The target was a PemK-like protein: MAIREHPAQGTILVCDFDSSFKVPEMVKSRCVVVLSPKISGRPGLCTVVCLSTTDPDPVMSYHCRLDIDPPLPKPWMSSGVWVKGDMLYTVGFHRLNLLRLGKDRVGKRLYRWDTLAADQMQEVNACVLNGLGLGRLTRHL

The starting antibody Fv, numbered sequentially along each chain, was: VH: QVQLVQSGAEVKKPGASVKVSCKASGYMEELKVYHWVRQAPGQGLEWMGYIEAKSGYAKYNEKFKGKATMTSDTSASTAYMELSSLRSDDTAVYYCARTLGVFVGMQYWGQGTTVTVSS VL: DIVMTQSPSTLSASVGDRVTITCKASQSVNYNLAWYQQKPGKAPKLLISDADYLESGVPSRFSGSGSGTEFTLTISSLQPDDFATYFCQQYPADPLTFGQGTKLEIK

A model of the two together, with the target as the first chain:
């Protein structure tokens, strides 16, 4: 289900990187974290950073590992994920969908609505600053 | 405010193993990782890897993969490093250090643990 | 692996001298470089992070500079407490690596 209003910073969503994106850009559907707050006068846009379940090799200063609770559902099926701080995108809401968590015992679809913890968001912001070559700013977070 | 206290010196024979501990105390709520660093006699510093204190996720310097095993006990605020199949060239001082993340300067250090391997 | 090469390996100097220690990286590390001081029998002490950021409690006679592949640690007026071994360390890439060290000795 596509997003219709700006989600909170730190929300985990699914972003559809359709045929307009080509390798080495991010492609296909990927989990992302919302970086931007709602900005007055900028409707329908959200800046996000990509997540990956694949361990980077080598690990770089723009990578950070988060423990996600509850774990990411199918097809990712992981409690640990890597933020790719070098992979930022500003996308329209039509690319952003709620993360499905499965169904409850009566078959109702569940969605993830909670945000990352404040300390996890600090790590995300540090990764992004490092990815932008602004690592010296991380001491101010 | 943060203190890291390591276990005492160890003397071991070749082929044995040793487990070094690093107990953290003080205000540590934002310190995510322990690093392990070794220093052979008269030599420089060599990074061995890190472990996340809460999750137990560990990443090793490839050189020490299979030699070192890092673990963490969150309830005891203690990290451990076990060295297996000791040889004389494993003789070194082993330090733990603690940081907010992997890619920052190491501000807090333990006092070091001397491991001596001799026949 | 990023190789960190320090020069000189040993430096003899007198109290009051200005000394400079260099560190070269085999690949760019941008500004992600730390300097440590180590005295005999003691753990290293972080002096400088991010190439030029002086850590809290470190005397202002210490300064760092550089970016990319070449970095310097400068002590503007050497004090008796400054005789030690100094290490640089990069942290943008796994494995994290240290320079081989520079021993600063009293002349």
């Amino acid at each position: 289900m596509a997003i219709r209003e700006h989600p909170a910073q730190g929300t985990i969503l699914v972003c559809d990187f359709d045929s307009s994106f080509k390798v080495p850009e991010m492609v296909k559907s990927r989990c992302v974290v919302v970086l931007s707050p709602k900005i007055s006068g900028r409707p329908g846009l959200c800046t996000v950073v990509c997540l990956s379940t694949t361990d980077p090799d080598p690990v770089m200063s723009y990578h950070c590992r988060l423990d996600i609770d509850p774990p990411l559902p199918k097809p990712w099926m992981s409690s640990g994920v890597w933020v790719k701080g070098d992979m930022l995108y500003t996308v329209g809401f039509h690319r952003l969908n709620l993360l499905r968590l499965g169904k409850d015992r009566v078959g109702k679809r569940l969605y993830r609505w909670d945000t990352l913890a404040a300390d996890q968001m600090q790590e995300v912001n540090a990764c992004v600053l490092n990815g932008l070559g602004l690592g010296r700013l991380t001491r101010h977070l | 405010q943060v203190q890291l206290v390591q276990s005492g010196a160890e003397v071991k024979k070749p082929g044995a193993s040793v487990k070094v501990s690093c107990k953290a105390s003080g205000y540590m709520e934002e310190l995510k990782v322990y690093h392990w660093v070794r220093q052979a006699p008269g030599q420089g510093l060599e990074w061995m890897g890190y472990i996340e204190a809460k999750s137990g996720y560990a990443k090793y310097n490839e050189k020490f993969k299979g030699k070192a095993t890092m673990t963490s006990d969150t309830s005891a605020s203690t990290a451990y490093m076990e060295l297996s199949s000791l040889r004389s060239d494993d003789t070194a001082v082993y330090y733990c250090a603690r940081t907010l993340g992997v890619f920052v300067g190491m501000q807090y250090w333990g006092q070091g643990t001397t491991v001596t391997v001799s026949s | 692996d990023i190789v960190m090469t320090q020069s000189p390996s040993t430096l003899s100097a007198s109290v009051g001298d200005r000394v400079t220690i260099t560190c070269k990286a085999s690949q760019s590390v941008n500004y992600n470089l730390a300097w440590y001081q180590q005295k005999p029998g003691k753990a290293p002490k972080l002096l400088i992070s991010d190439a030029d950021y002086l850590e809290s409690g470190v005397p202002s006679r210490f300064s760092g500079s550089g970016s990319g592949t070449e970095f310097t640690l400068t002590i503007s007026s050497l004090q008796p407490d400054d005789f030690a071994t100094y290490f640089c360390q990069q942290y943008p890439a796994d494995p994290l690596t240290f320079g081989q060290g520079t021993k600063l000795e009293i002349k």

All structures and effects described here were computed, and none came from an experiment.

The first mutant, heavy Y57Q, replaced a CDR-H2 tyrosine that lay against target Arg65 and Trp82. It was predicted to weaken binding severely. The complex could not be modelled reliably, so I could only infer that glutamine was a poor substitute for the broad ring. The starting design remained the reference.

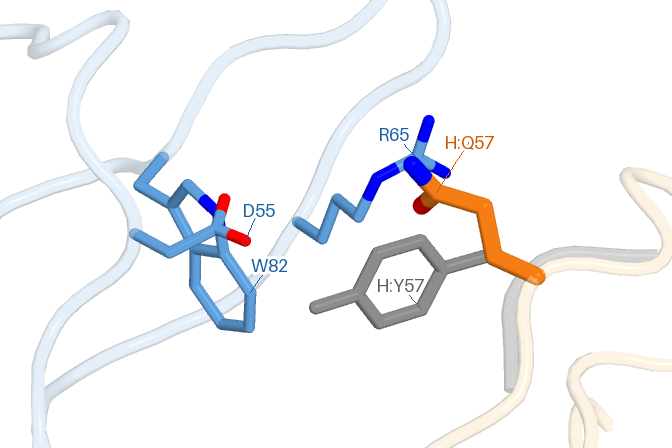
Heavy Y57Q laid onto the earlier pose near target Asp55, Arg65 and Trp82, with the old side chain gray, the new one orange and target residues blue. Each close-up shows one of several predicted models, with close polar atoms joined by dashes; the discussion ignores those that don't recur across predictions.

Heavy K32N changed a CDR-H1 lysine that rested on target Glu123, formed a salt bridge with it and hydrogen-bonded to the backbone of target Arg65. This was expected to hurt badly. Again there was no trustworthy structure, but asparagine presumably lacked the reach and charge to pair with the glutamate.

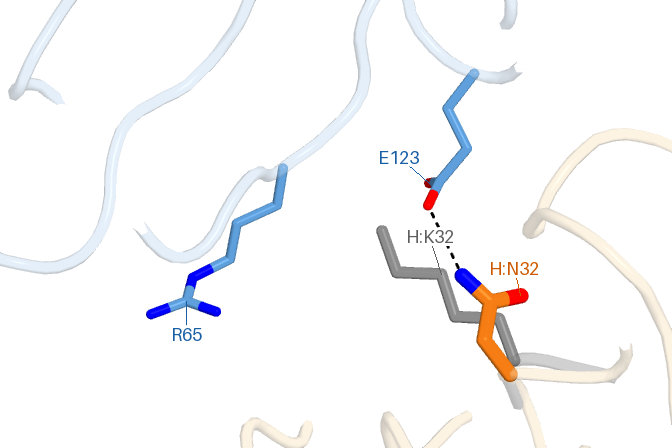
Heavy K32N beside target Arg65 and Glu123.

In CDR-L3, light D94L replaced an aspartate that touched target Val59 and shared a main-chain hydrogen bond with it. Binding was predicted to strengthen greatly, and this mutant became the reference. Leucine kept both interactions, while heavy Tyr57 gained a hydrogen bond to target Asp55. A hydrophobic side chain probably suited the valine better than a carboxylate, which is costly to shield from water.

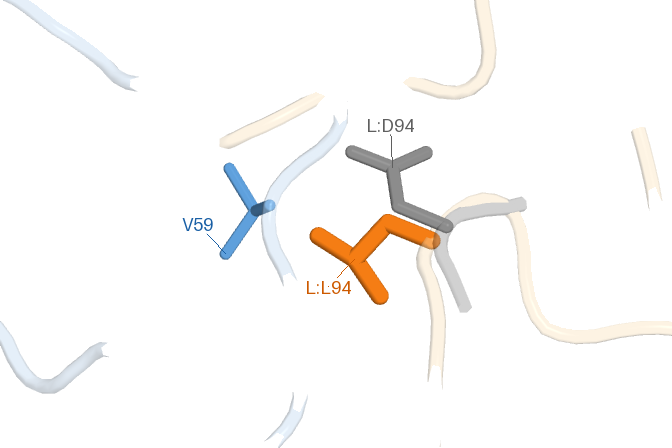
Light D94L with target Val59.

Light N30L altered a CDR-L1 asparagine that only grazed target Gly133. Predicted binding was essentially unchanged, and the mutation was not kept. Leucine stayed just as peripheral, apparently finding little surface to cover.

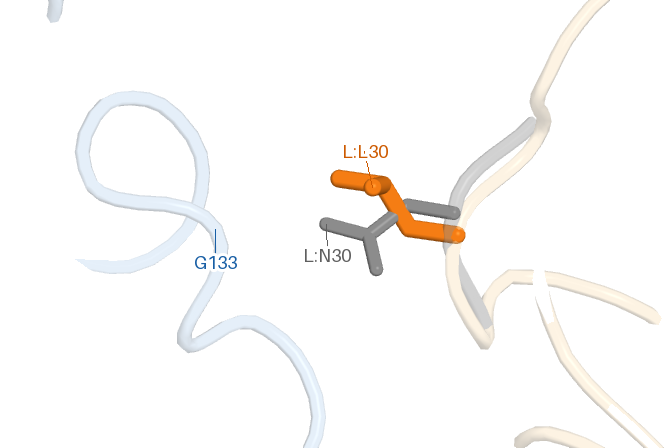
Light N30L near target Gly133.

Heavy Y57D put an aspartate in place of the tyrosine that now contacted target Asp55 as well as Arg65 and Trp82. It was expected to hurt considerably. The aspartate formed a salt bridge with target Arg65, and heavy Lys59 met target Trp82, but the ring's contacts were gone. Heavy Glu52 also lost its bridge to that arginine, and heavy Lys32 lost its backbone hydrogen bond and its packing on target Glu123. The new ion pair seemingly could not offset this wider disturbance.

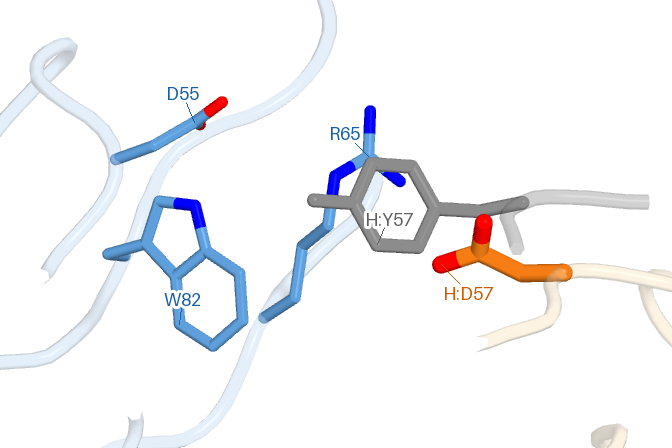
Heavy Y57D among target Asp55, Arg65 and Trp82.

In CDR-H3, heavy F103H exchanged a phenylalanine lying across target Val59, Met60 and Ser61. The mutation was predicted to weaken binding. Histidine covered the same residues and even added a hydrogen bond to the backbone of target Met60, suggesting that this patch valued a larger, nonpolar ring above an extra polar contact.

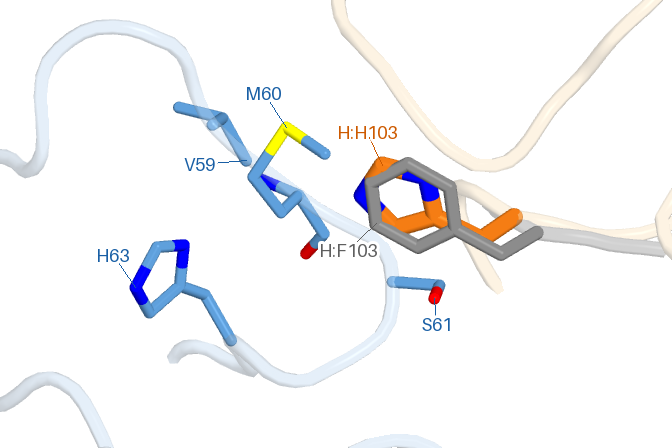
Heavy F103H with target Val59, Met60, Ser61 and His63.

Heavy Y57A cut the side chain that spanned target Asp55, Arg65 and Trp82 back to a methyl group. This was expected to hurt, though less than aspartate had. Alanine still touched target Arg65, and heavy Lys59 settled against target Val59 and Trp82, but heavy Lys32 lost its bond to the target backbone. The substitute packing probably made up for only part of the missing ring.

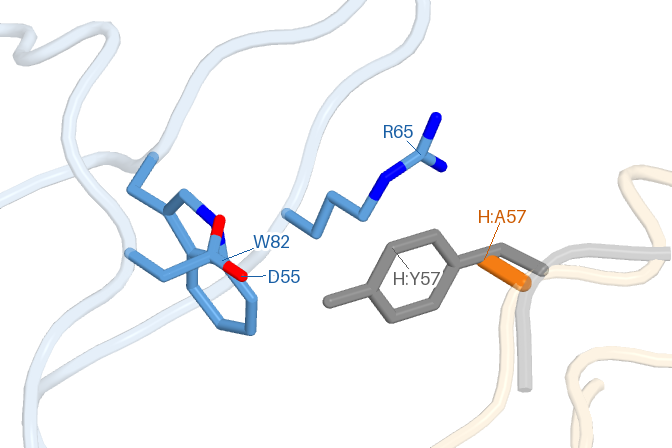
Heavy Y57A near target Asp55, Arg65 and Trp82.

Light D50N neutralized a CDR-L2 aspartate that sat against target Arg136 and Arg139 and formed a salt bridge with the latter. The prediction hardly moved, so the reference stood. Asparagine retained only the contact with target Arg136, implying that the bridge contributed little, as is common for ion pairs exposed to water.

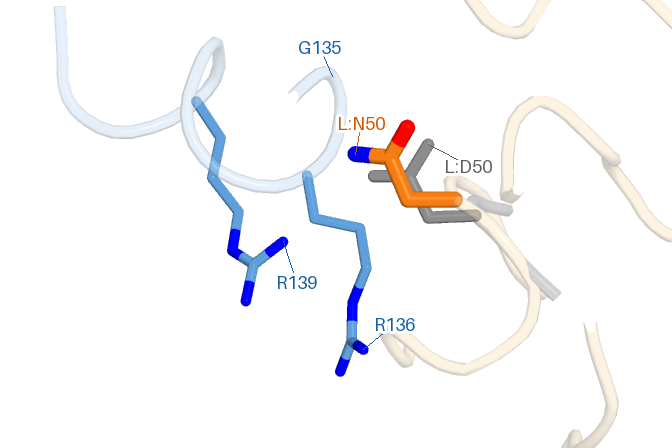
Light D50N with target Gly135, Arg136 and Arg139.

Light Y31A removed a CDR-L1 ring that leaned on target Arg136. It was expected neither to help nor to hurt, and was set aside. Alanine still reached the arginine, so the ring itself appeared dispensable.

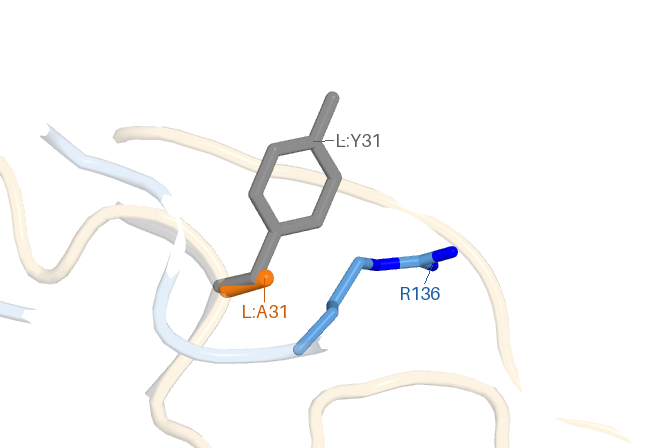
Light Y31A beside target Arg136.

The framework mutation light S49W enlarged a serine that just brushed target Arg139. Predicted binding stayed about level, and serine was retained. Tryptophan did lie against the arginine, but the contacts did not explain why that brought no benefit.

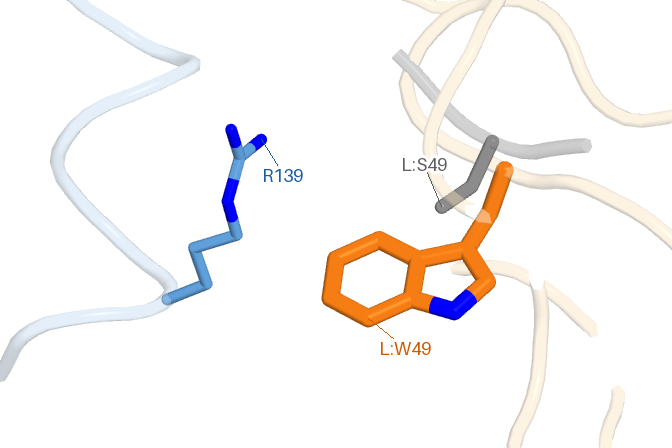
Light S49W next to target Arg139.

Light V29I lengthened a CDR-L1 valine that had no persistent contact with the target. No real effect on binding was predicted, and the reference was unchanged. Isoleucine also stayed clear of the target, and the loop presumably absorbed so conservative a change.

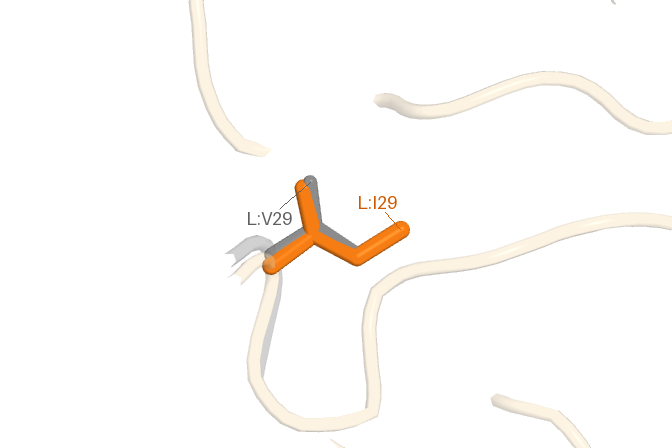
Light V29I, with no target residue near enough to draw.

Heavy Y57E placed a glutamate where tyrosine bonded to target Asp55 and covered Arg65 and Trp82. Against this reference, it was predicted to weaken binding sharply. The carboxylate ended up near target Asp67, while heavy Lys32 and Glu52 lost the same contacts as with heavy Y57D. Charge repulsion in this arrangement may have compounded the loss of the ring.

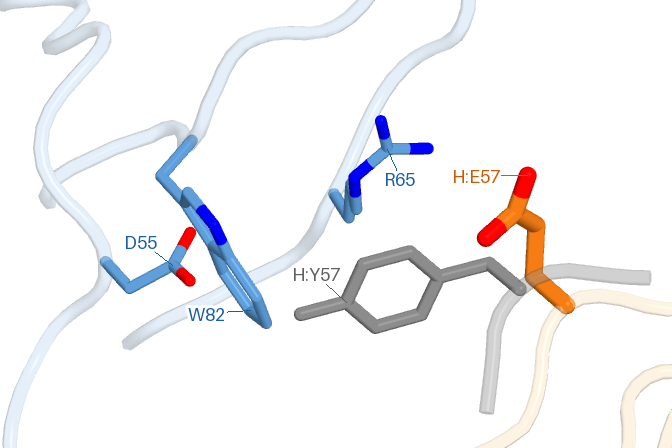
Heavy Y57E with target Asp55, Arg65 and Trp82.

Light P92N replaced a CDR-L3 proline whose main chain hydrogen-bonded to that of target Ser61. The mutation was expected to help, and it joined light D94L in the reference. Asparagine preserved that bond and added another to the serine, while light Asn32 gained hydrogen bonds to target Ser61 and Asn130. The benefit plausibly came from the new amide, from lifting proline's constraint on the loop, or from both.

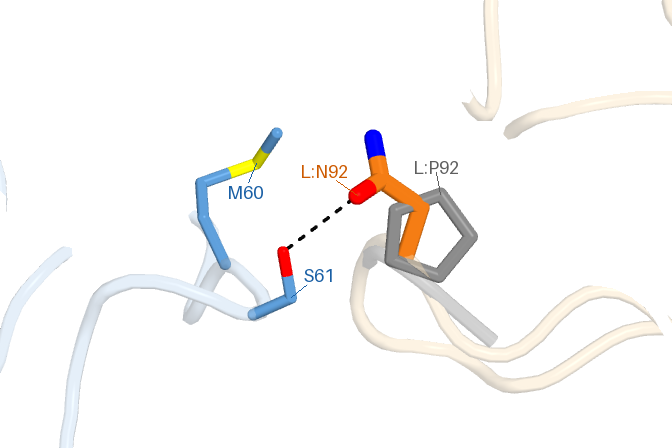
Light P92N beside target Met60 and Ser61.

Light N32S shortened the CDR-L1 asparagine that had just engaged target Ser61 and Asn130. Binding was predicted to be much the same, and the mutant was not taken forward. Serine made no lasting target contact, and light Ser49 lost a hydrogen bond to target Arg139. The bonds from light Asn32 were therefore unlikely to explain the preceding gain.

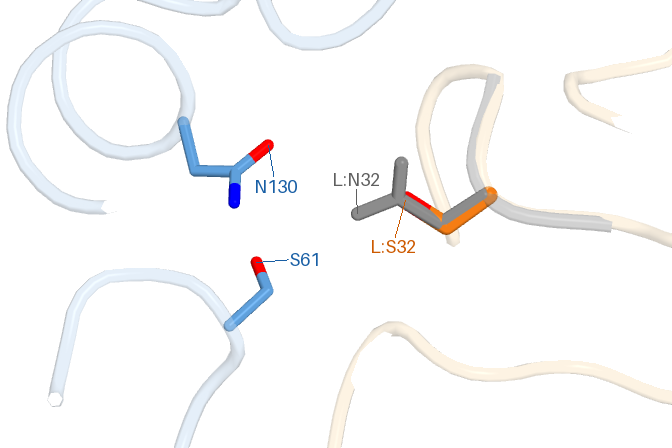
Light N32S with target Ser61 and Asn130.

Heavy E52W replaced a CDR-H2 glutamate that paired with target Arg65 but also lay close to the like charge of target Asp67. The expected effect was neutral, so glutamate stayed. Tryptophan rested on target Glu123, heavy Lys32 lost its packing there and its backbone bond, and heavy Tyr57 let go of target Asp55. New packing and relief of repulsion may have roughly balanced these losses and the missing salt bridge.

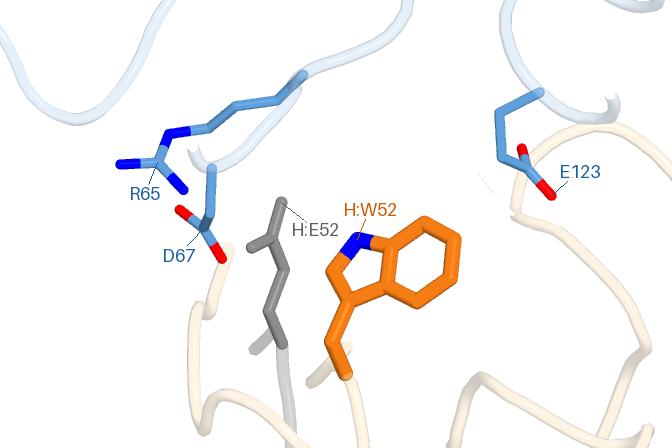
Heavy E52W among target Arg65, Asp67 and Glu123.

Heavy G101R added a long, basic side chain at a CDR-H3 glycine that made no consistent target contact. It was predicted to strengthen binding and was carried into the reference. Arginine lay along target Glu123 and Ala126 and formed a salt bridge with the glutamate. Reaching this helical surface with a complementary charge probably outweighed the loss of the bond from heavy Lys32 to the target backbone.

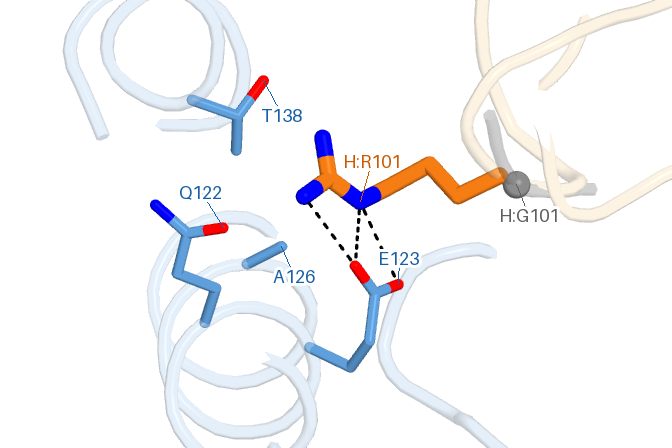
Heavy G101R with target Gln122, Glu123, Ala126 and Thr138.

Heavy Y57E was then made in this reference, where the tyrosine still contacted target Asp55, Arg65 and Trp82. This time predicted binding was about unchanged, and tyrosine was kept. Glutamate lay against target Arg65, heavy Ser55 hydrogen-bonded to that arginine, and heavy Lys59 covered target Trp82, although light Asp50 lost its packing on target Arg139. Perhaps light P92N + heavy G101R had steadied the interface enough for neighbours to compensate, but their separate roles in that tolerance were not tested.

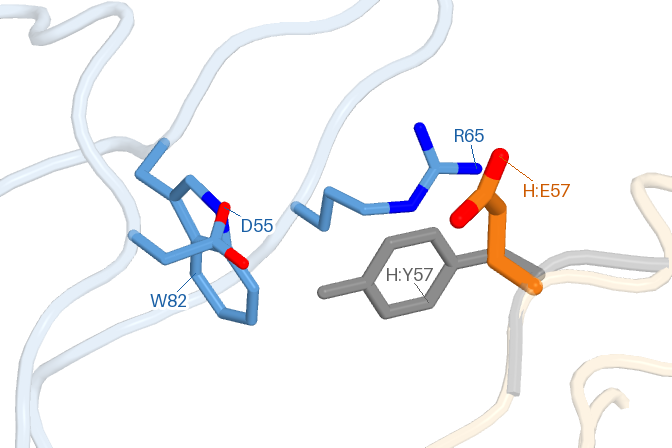
Heavy Y57E alongside target Asp55, Arg65 and Trp82.

The best design overall was light D94L + light P92N + heavy G101R. Its interface was modelled with confidence, and it was predicted to bind far more strongly than the start.

Its sequence was: VH: QVQLVQSGAEVKKPGASVKVSCKASGYMEELKVYHWVRQAPGQGLEWMGYIEAKSGYAKYNEKFKGKATMTSDTSASTAYMELSSLRSDDTAVYYCARTLRVFVGMQYWGQGTTVTVSS VL: DIVMTQSPSTLSASVGDRVTITCKASQSVNYNLAWYQQKPGKAPKLLISDADYLESGVPSRFSGSGSGTEFTLTISSLQPDDFATYFCQQYNALPLTFGQGTKLEIK

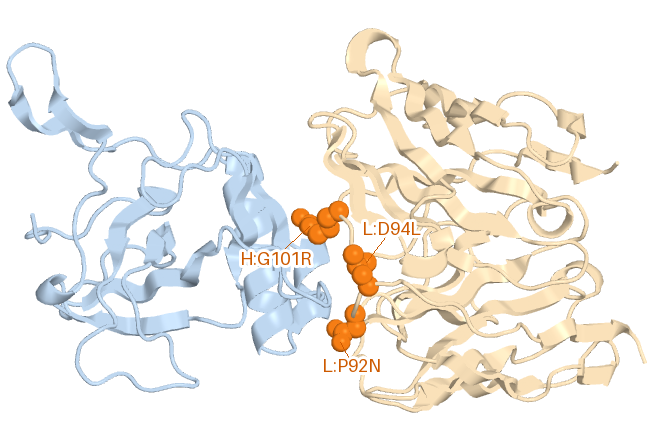
The whole final complex, with the target pale blue, the binder pale orange and side chains that differ from the start as orange spheres.

Taken together, the predictions favored nonpolar side chains against the target loop from Val59 to Ser61, namely light Leu94 and heavy Phe103, with light Asn92 supplying hydrogen bonds to the serine. At target Glu123 they favored long, positive side chains, heavy Lys32 and Arg101. Over target Arg65 and Trp82, nothing tried surpassed the aromatic heavy Tyr57, although glutamate was tolerated once the rest of the interface had improved.

The predictions argued against an acid or a more polar ring beside target Val59, against a short neutral residue in place of heavy Lys32, and against giving up heavy Tyr57 in a less developed interface. They were largely indifferent to individual light-chain changes facing target Gly133, Arg136 and Arg139. An added hydrogen bond or salt bridge was favored where it extended the interface, but not where it cost a well-placed phenylalanine or tyrosine.